# Mutational analysis of a nanobody designed against a sigma-70 region 2 domain

The target was the RNA polymerase sigma-70 region 2 domain-containing protein of Caproicibacter fermentans.

Target sequence: MLIFFLSMLETDEDKNKFTLLYEKYRKLLFYVANQILKDDYLSEDAVHQTFLKIIDNLEKISEVDCHKTKSYLHHILLSSATNIYYNL

Starting nanobody, numbered sequentially along the chain: EVQLVESGGGLVQPGGSLRLSCAASGYTDDIFEMGWYRQAPGKGREFVAAIIWGDIIKYADSVKGRFTISRDNSKNTVYLQMNSLRAEDTAVYYCAAKTIRDVDKFYWGQGTQVTVSS

In silico complex, binder last:
Amino acid sequence: MLIFFLSMLETDEDKNKFTLLYEKYRKLLFYVANQILKDDYLSEDAVHQTFLKIIDNLEKISEVDCHKTKSYLHHILLSSATNIYYNL
Amino acid sequence: EVQLVESGGGLVQPGGSLRLSCAASGYTDDIFEMGWYRQAPGKGREFVAAIIWGDIIKYADSVKGRFTISRDNSKNTVYLQMNSLRAEDTAVYYCAAKTIRDVDKFYWGQGTQVTVSS
């Protein structure tokens, strides 16, 4: 839920950057998580954990739409989904 | 948009091998999945193999151990190495891709015919 995540950020600049990341990548992150977990509820949990880590590391993301950002998000999602998978 | 061109199909004997290639062009930066589907006459299109974002590789059970999907470093070309071909592998093979812009949409190539016959 986007509003929940925005409440964790202080500046309008951070809120705007996070909103762009969320809207661009949320569906992709869910799709990829679901290919691993094959469960909608667990996949939403993986996506939620991914966005929490993005918030904690928002300063490391300079551009929303670049190869470096895509690779970073991919790494975070895989880590979150595999942690969930191994705790089944 | 994204265009996909398959090549490498043909006629081959049972037990033989073929290597399919699929080149993506156009707006390819947002491609996160590429793979192969096939359709035999009178049947629906079925999944064969895919490489999904970050090298997640999936195969249909019917091709595991015989087919290998791979890609080049540019991520714009995927290959399907098909070994130990059988008559039931006869189909039109379609390259498929998905982009970040709409994860519910497939882009499809025109297909390449693979025929396994004595």

All structures and effects on binding described here were computed, and none has been tested by experiment.

1. The F32Y/I52A/G54Y/I100L mutant was predicted to bind much less avidly than its parent, the starting design. In the parent, F32 of CDR1 lay against target L28 and Y31, I52 of CDR2 against target Q35, and I100 of CDR3 against target L28 and K70, while G54 made no consistent contact. The candidate could not be placed reliably on the target, so the loss could not be traced to any one mutation.

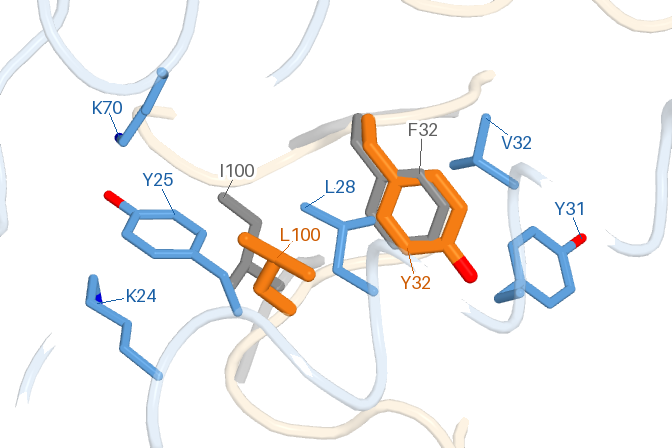
I100L and F32Y overlaid on the parent's pose near target L28, Y31 and K70, with old side chains in gray, new ones in orange and target residues in blue. Dashes in these pictures mark polar contacts in a single prediction; the discussion ignores those that don't recur across predictions.

2. After I100E, the binder was expected to bind more tightly. Glutamate kept the isoleucine's contacts with target L28 and K70 and added a salt bridge to K70, a partner that binder D30 lost. D30 also no longer sat close to the like-charged target D65, and binder D104 gained a salt bridge to target K27. Glutamate probably suited this site by offering methylene groups to the leucine and a carboxylate to the lysine. This candidate became the parent.

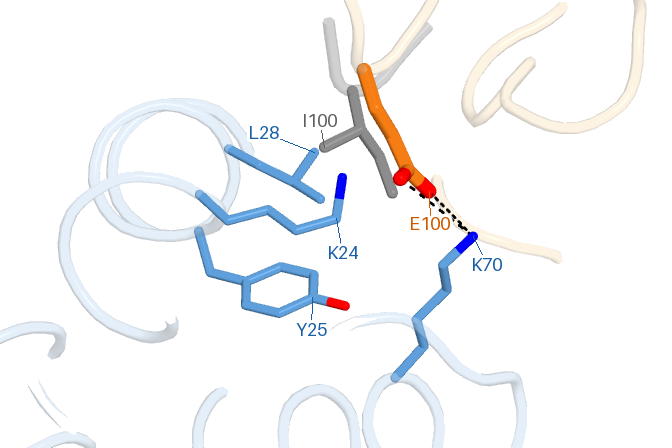
I100E beside target K24, Y25, L28 and K70.

3. W53L/D55G likely made the nanobody a far looser binder than the parent. In CDR2, W53 had reached target L28, L29, V32, L73 and H74, and D55 had hydrogen-bonded to H74. No dependable complex emerged for the candidate. Leucine may have been too small to replace the broad indole ring, although the glycine could also have contributed.

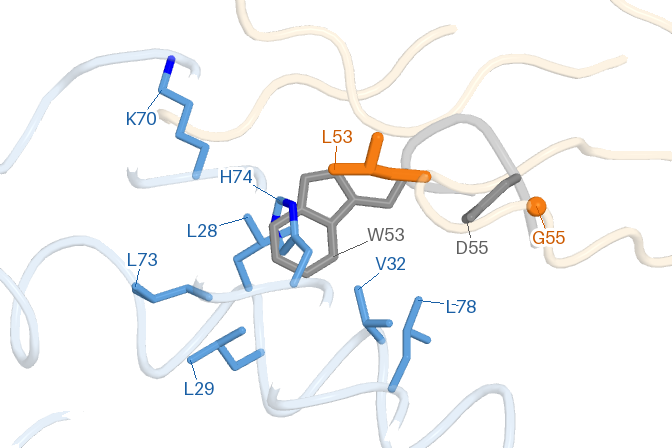
W53L and D55G with target L28, L29, V32, L73 and H74.

4. The predicted effect of K98R was to reduce binding. In CDR3, arginine retained the lysine's contact with target Y31 and added a hydrogen bond to it, while binder K58 came to rest against target Q35. These apparent gains did not explain the decline, and the parent was kept.

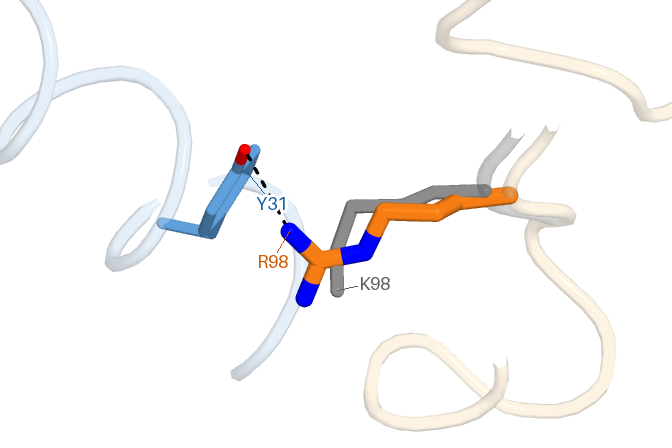
K98R next to target Y31.

5. F32G/W53V/K58R/K98R strongly disfavored binding in the model, and the candidate had no well-defined binding mode. In the parent, F32 and W53 both touched target L28, K98 lay against target Y31, and K58 in CDR2 hydrogen-bonded to target Q35 near the like-charged K38. Removing two aromatic rings from the hydrophobic patch was a plausible cause, but their effect could not be separated from that of the arginines.

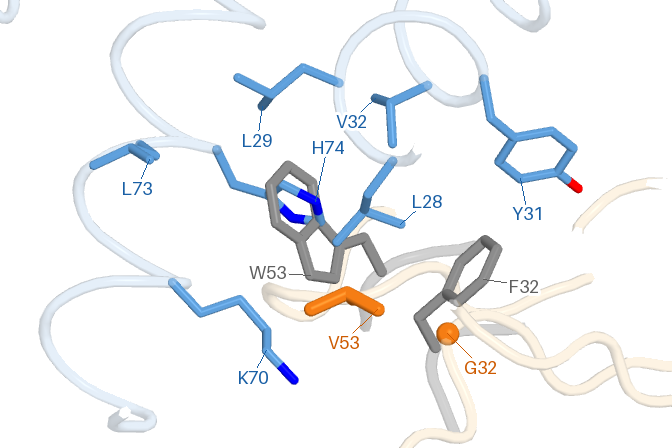
W53V and F32G facing target L28, Y31, V32 and H74.

6. The I56F variant was computed to engage the target less strongly than the parent did. I56 in CDR2 had contacted target I36 and L78, whereas phenylalanine reached only I36, and binder W53 lost its contact with target L73. The rigid ring may have fitted this site less well than a branched aliphatic chain.

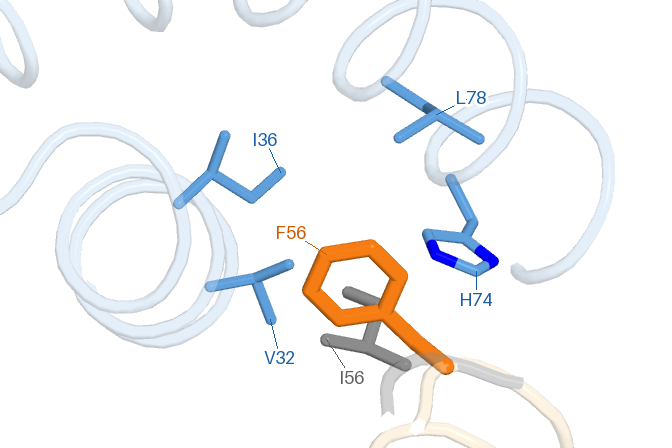
I56F among target V32, I36, H74 and L78.

7. The W53L/E100I mutant was expected to bind far less avidly than the parent. It gave up both the tryptophan and the salt bridge from E100 to target K70, and its position on the target was uncertain. Since the starting design had formed a complex with isoleucine at position 100, the loss of W53 was probably the more damaging change.

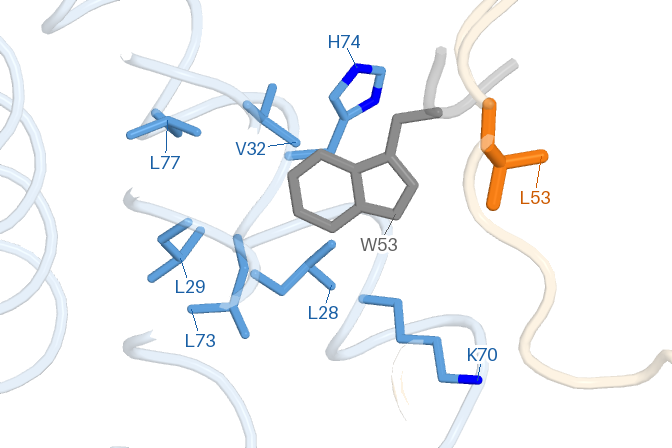
W53L overlaid on the parent's pose, with target L28, L29, V32, L73 and H74.

8. After F32Y/W53F/K58R/D104W, predicted binding was much looser, and no reliable arrangement of the two proteins was found. Positions 32 and 53 remained aromatic and position 58 remained basic, while tryptophan in CDR3 removed the salt bridge from D104 to target K27. Conserving the chemical class at three positions was thus not enough in this combination, though no single mutation could be blamed.

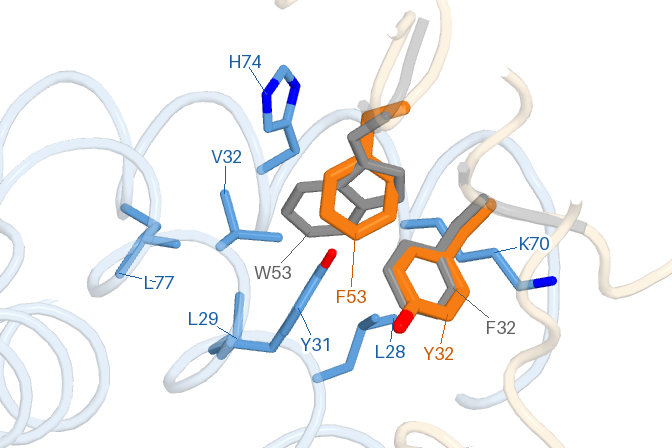
W53F and F32Y near target L28, Y31, V32 and H74.

9. I56L likely left the binder neither tighter nor looser, and the parent was retained. Leucine kept the contact with target I36 but not with L78, and binder D55 lost its hydrogen bond to target H74. Both lost interactions therefore appeared dispensable. Phenylalanine had also missed L78, so its poorer result probably had another cause, such as its shape.

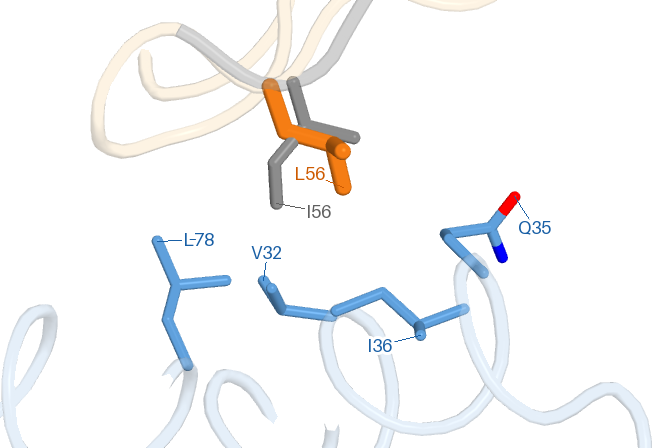
I56L with target V32, Q35, I36 and L78.

10. The computed effect of D104I was a large reduction in binding. Isoleucine could not maintain the aspartate's salt bridge to target K27, and the candidate yielded no trustworthy complex. The lost charge pair may have mattered, but a β-branched residue might equally have disturbed the CDR3 loop.

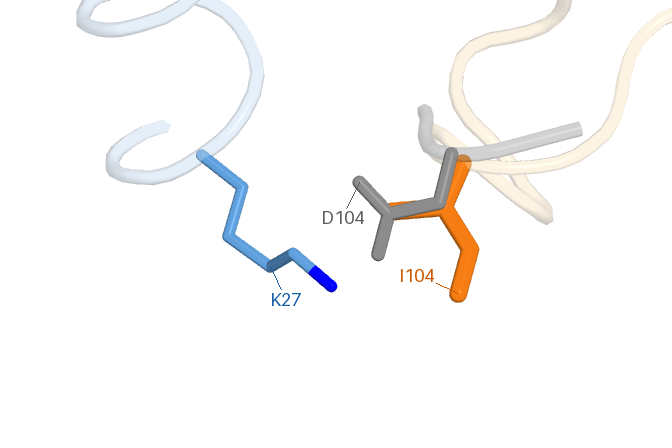
D104I overlaid on the parent's pose beside target K27.

11. D29E/I56L/K58N/E100I disfavored predicted binding. Residue 29 in CDR1 only grazed target K70 before and after, and L56 again reached target I36 alone. N58 lost the lysine's hydrogen bond to target Q35 and only brushed that residue, while I100 touched target L28 and K70 without a salt bridge. The decline was consistent with reversing the earlier gain at position 100, although the other mutations may have shared in it.

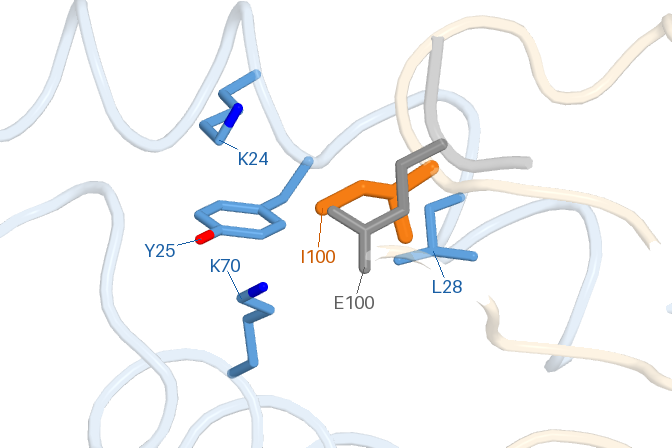
E100I beside target K24, Y25, L28 and K70.

12. The W53L/V103L variant was modelled to engage the target much less strongly than the parent did. L53 retained target V32 and H74 but lost L28, L29 and L73. In CDR3, L103 kept target K27 and L28 but lost Y31. Binder E33 also ceased to lie against target Y31, and the salt bridge from D104 to target K27 disappeared. This complex suggested that leucine covered only part of the tryptophan's site, though the two mutations were not separated.

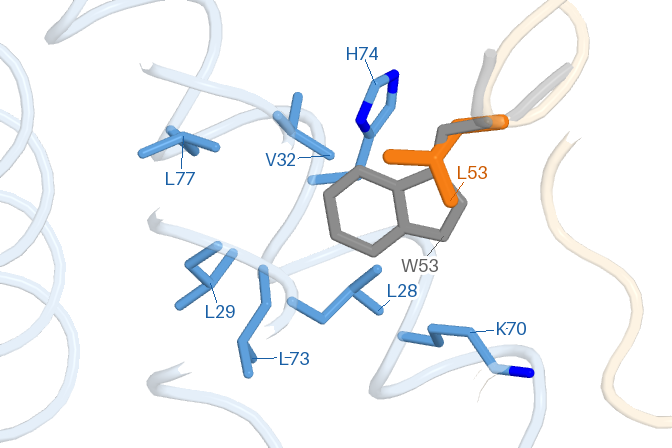
W53L with target L28, L29, V32, L73 and H74.

13. The D55V/K58L mutant was predicted to bind more avidly than the parent. V55 gave up the aspartate's hydrogen bond to target H74 and only skimmed L78. L58 replaced the hydrogen bond to target Q35 with a nonpolar contact and removed a positive charge near target K38. Nearby, binder I52 gained target V32, and W53 gained target L77 and a hydrogen bond to H74 while losing L73. Relief of repulsion and better seating of CDR2 were both plausible explanations. The two mutations were carried forward together in the new parent.

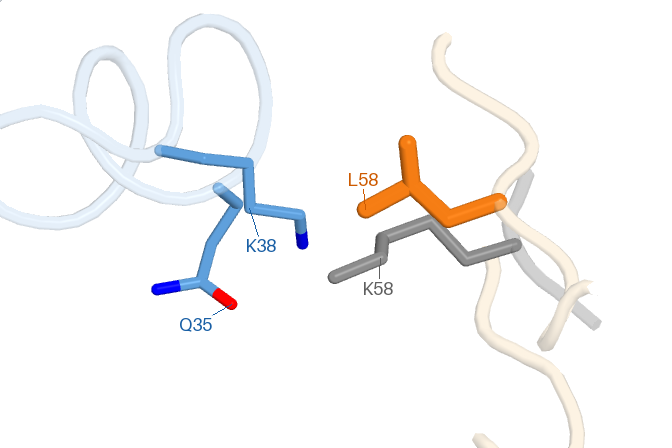
K58L near target Q35 and K38.

14. After K98R, this parent too was expected to bind more loosely. Arginine again added a hydrogen bond to the existing contact with target Y31, but binder V103 lost its own contact with that tyrosine. The extra hydrogen bond was evidently not sufficient to improve the design.

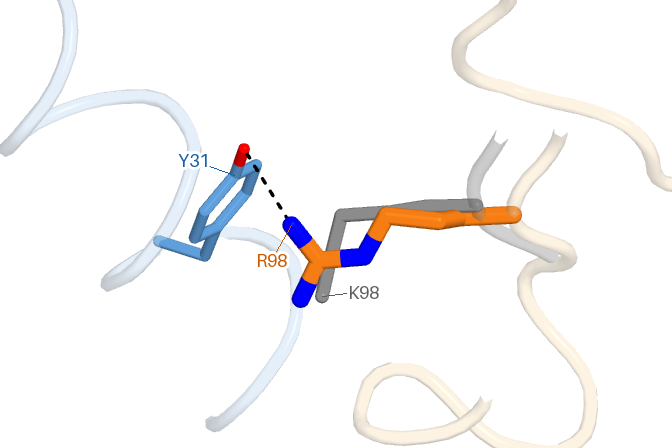
K98R beside target Y31.

15. F32N likely made the nanobody a much looser binder. F32 had been nestled against target L28, Y31 and V32, and with asparagine the complex could no longer be modelled with confidence. A small polar amide was presumably a poor substitute for a phenyl ring on this hydrophobic helical face. As a single mutation, it tied the loss directly to position 32.

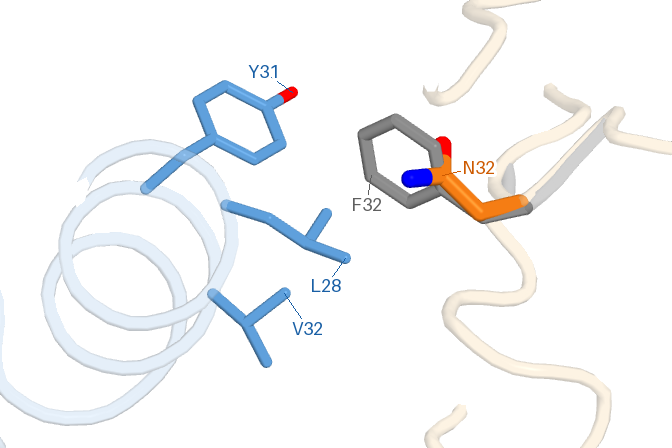
F32N overlaid on the parent's pose, facing target L28, Y31 and V32.

16. The modelled effect of I56L/K98R was to reduce binding. L56 contacted target I36 but not L78, and R98 lay against target Y31 and hydrogen-bonded to it. The result agreed with the single mutations, of which I56L had been neutral on an earlier parent and K98R unfavorable on both.

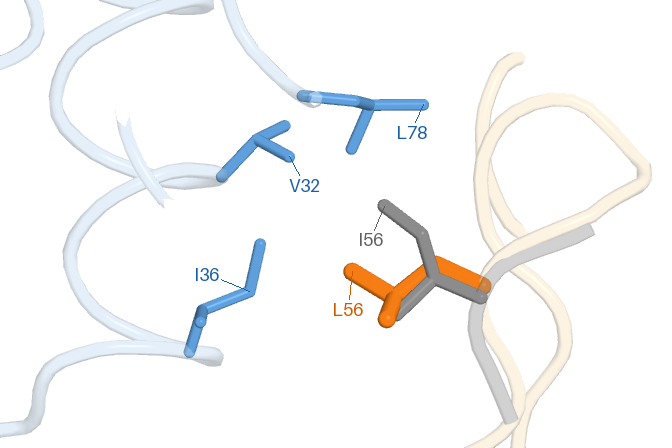
I56L with target V32, I36 and L78.

17. I56L/K98R/D104Y/F106L favored predicted binding, and the candidate became the parent. L56 and R98 made the same contacts as in the preceding candidate. Y104 exchanged the salt bridge to target K27 for contact with target Y31, and L106 in CDR3 lacked even the phenylalanine's marginal contact with Y31. Because I56L/K98R alone had been unfavorable, the gain depended on adding D104Y/F106L, perhaps through contact between the two tyrosines. The salt bridge to K27 was therefore not essential in this setting.

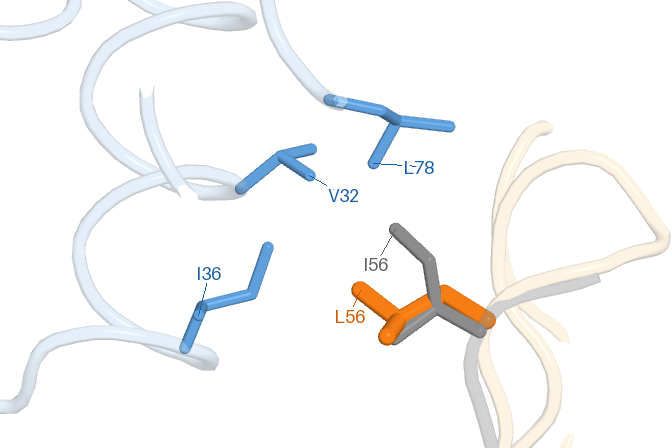
I56L near target V32, I36 and L78.

18. The E33L/W53F variant was computed to engage the target far less strongly than the parent did, and it could not be positioned reliably. E33 in CDR1 had both touched and hydrogen-bonded to target Y31. W53 had contacted target L28, L29, V32, H74, L77 and L78, with a hydrogen bond to H74. Neither new side chain could form such bonds, and phenylalanine offered less surface than tryptophan, so either mutation may have been responsible.

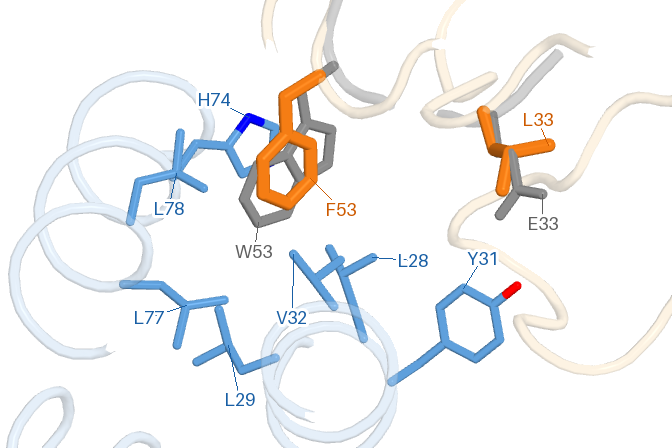
W53F and E33L with target L28, Y31, V32, H74 and L77.

The best design overall was candidate 17, which carried D55V/I56L/K58L/K98R/I100E/D104Y/F106L. It had a confidently modelled interface and was predicted to bind far better than the starting nanobody.

Final sequence: EVQLVESGGGLVQPGGSLRLSCAASGYTDDIFEMGWYRQAPGKGREFVAAIIWGVLILYADSVKGRFTISRDNSKNTVYLQMNSLRAEDTAVYYCAARTERDVYKLYWGQGTQVTVSS

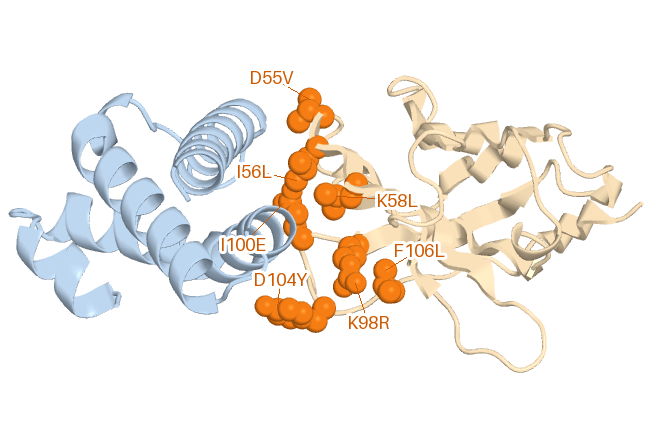
The final complex, with the target in pale blue, the binder in pale orange and side chains that differ from the start as orange spheres.

The predictions favored a binder that covered the target's hydrophobic helical surface, from L28, Y31 and V32 across to H74, L77 and L78, with aromatic side chains. Binder W53 had the broadest footprint, and every candidate that replaced it fared much worse, although it was never mutated alone. Position 32 favored phenylalanine over a small polar residue. Target Y31 was surrounded by binder F32, E33, R98, V103 and Y104, with E33 and R98 supplying hydrogen bonds.

Around this core, the predictions favored glutamate at binder position 100, opposite target K70, and aliphatic residues at positions 52, 56 and 58, against target V32, Q35 and I36. Removing the charges at 55 and 58 helped as a pair. The changes to avoid were smaller side chains at 32 or 53, phenylalanine at 56 and isoleucine at 104. Arginine at 98 was also disfavored, appearing in an improved design only when accompanied by Y104 and L106.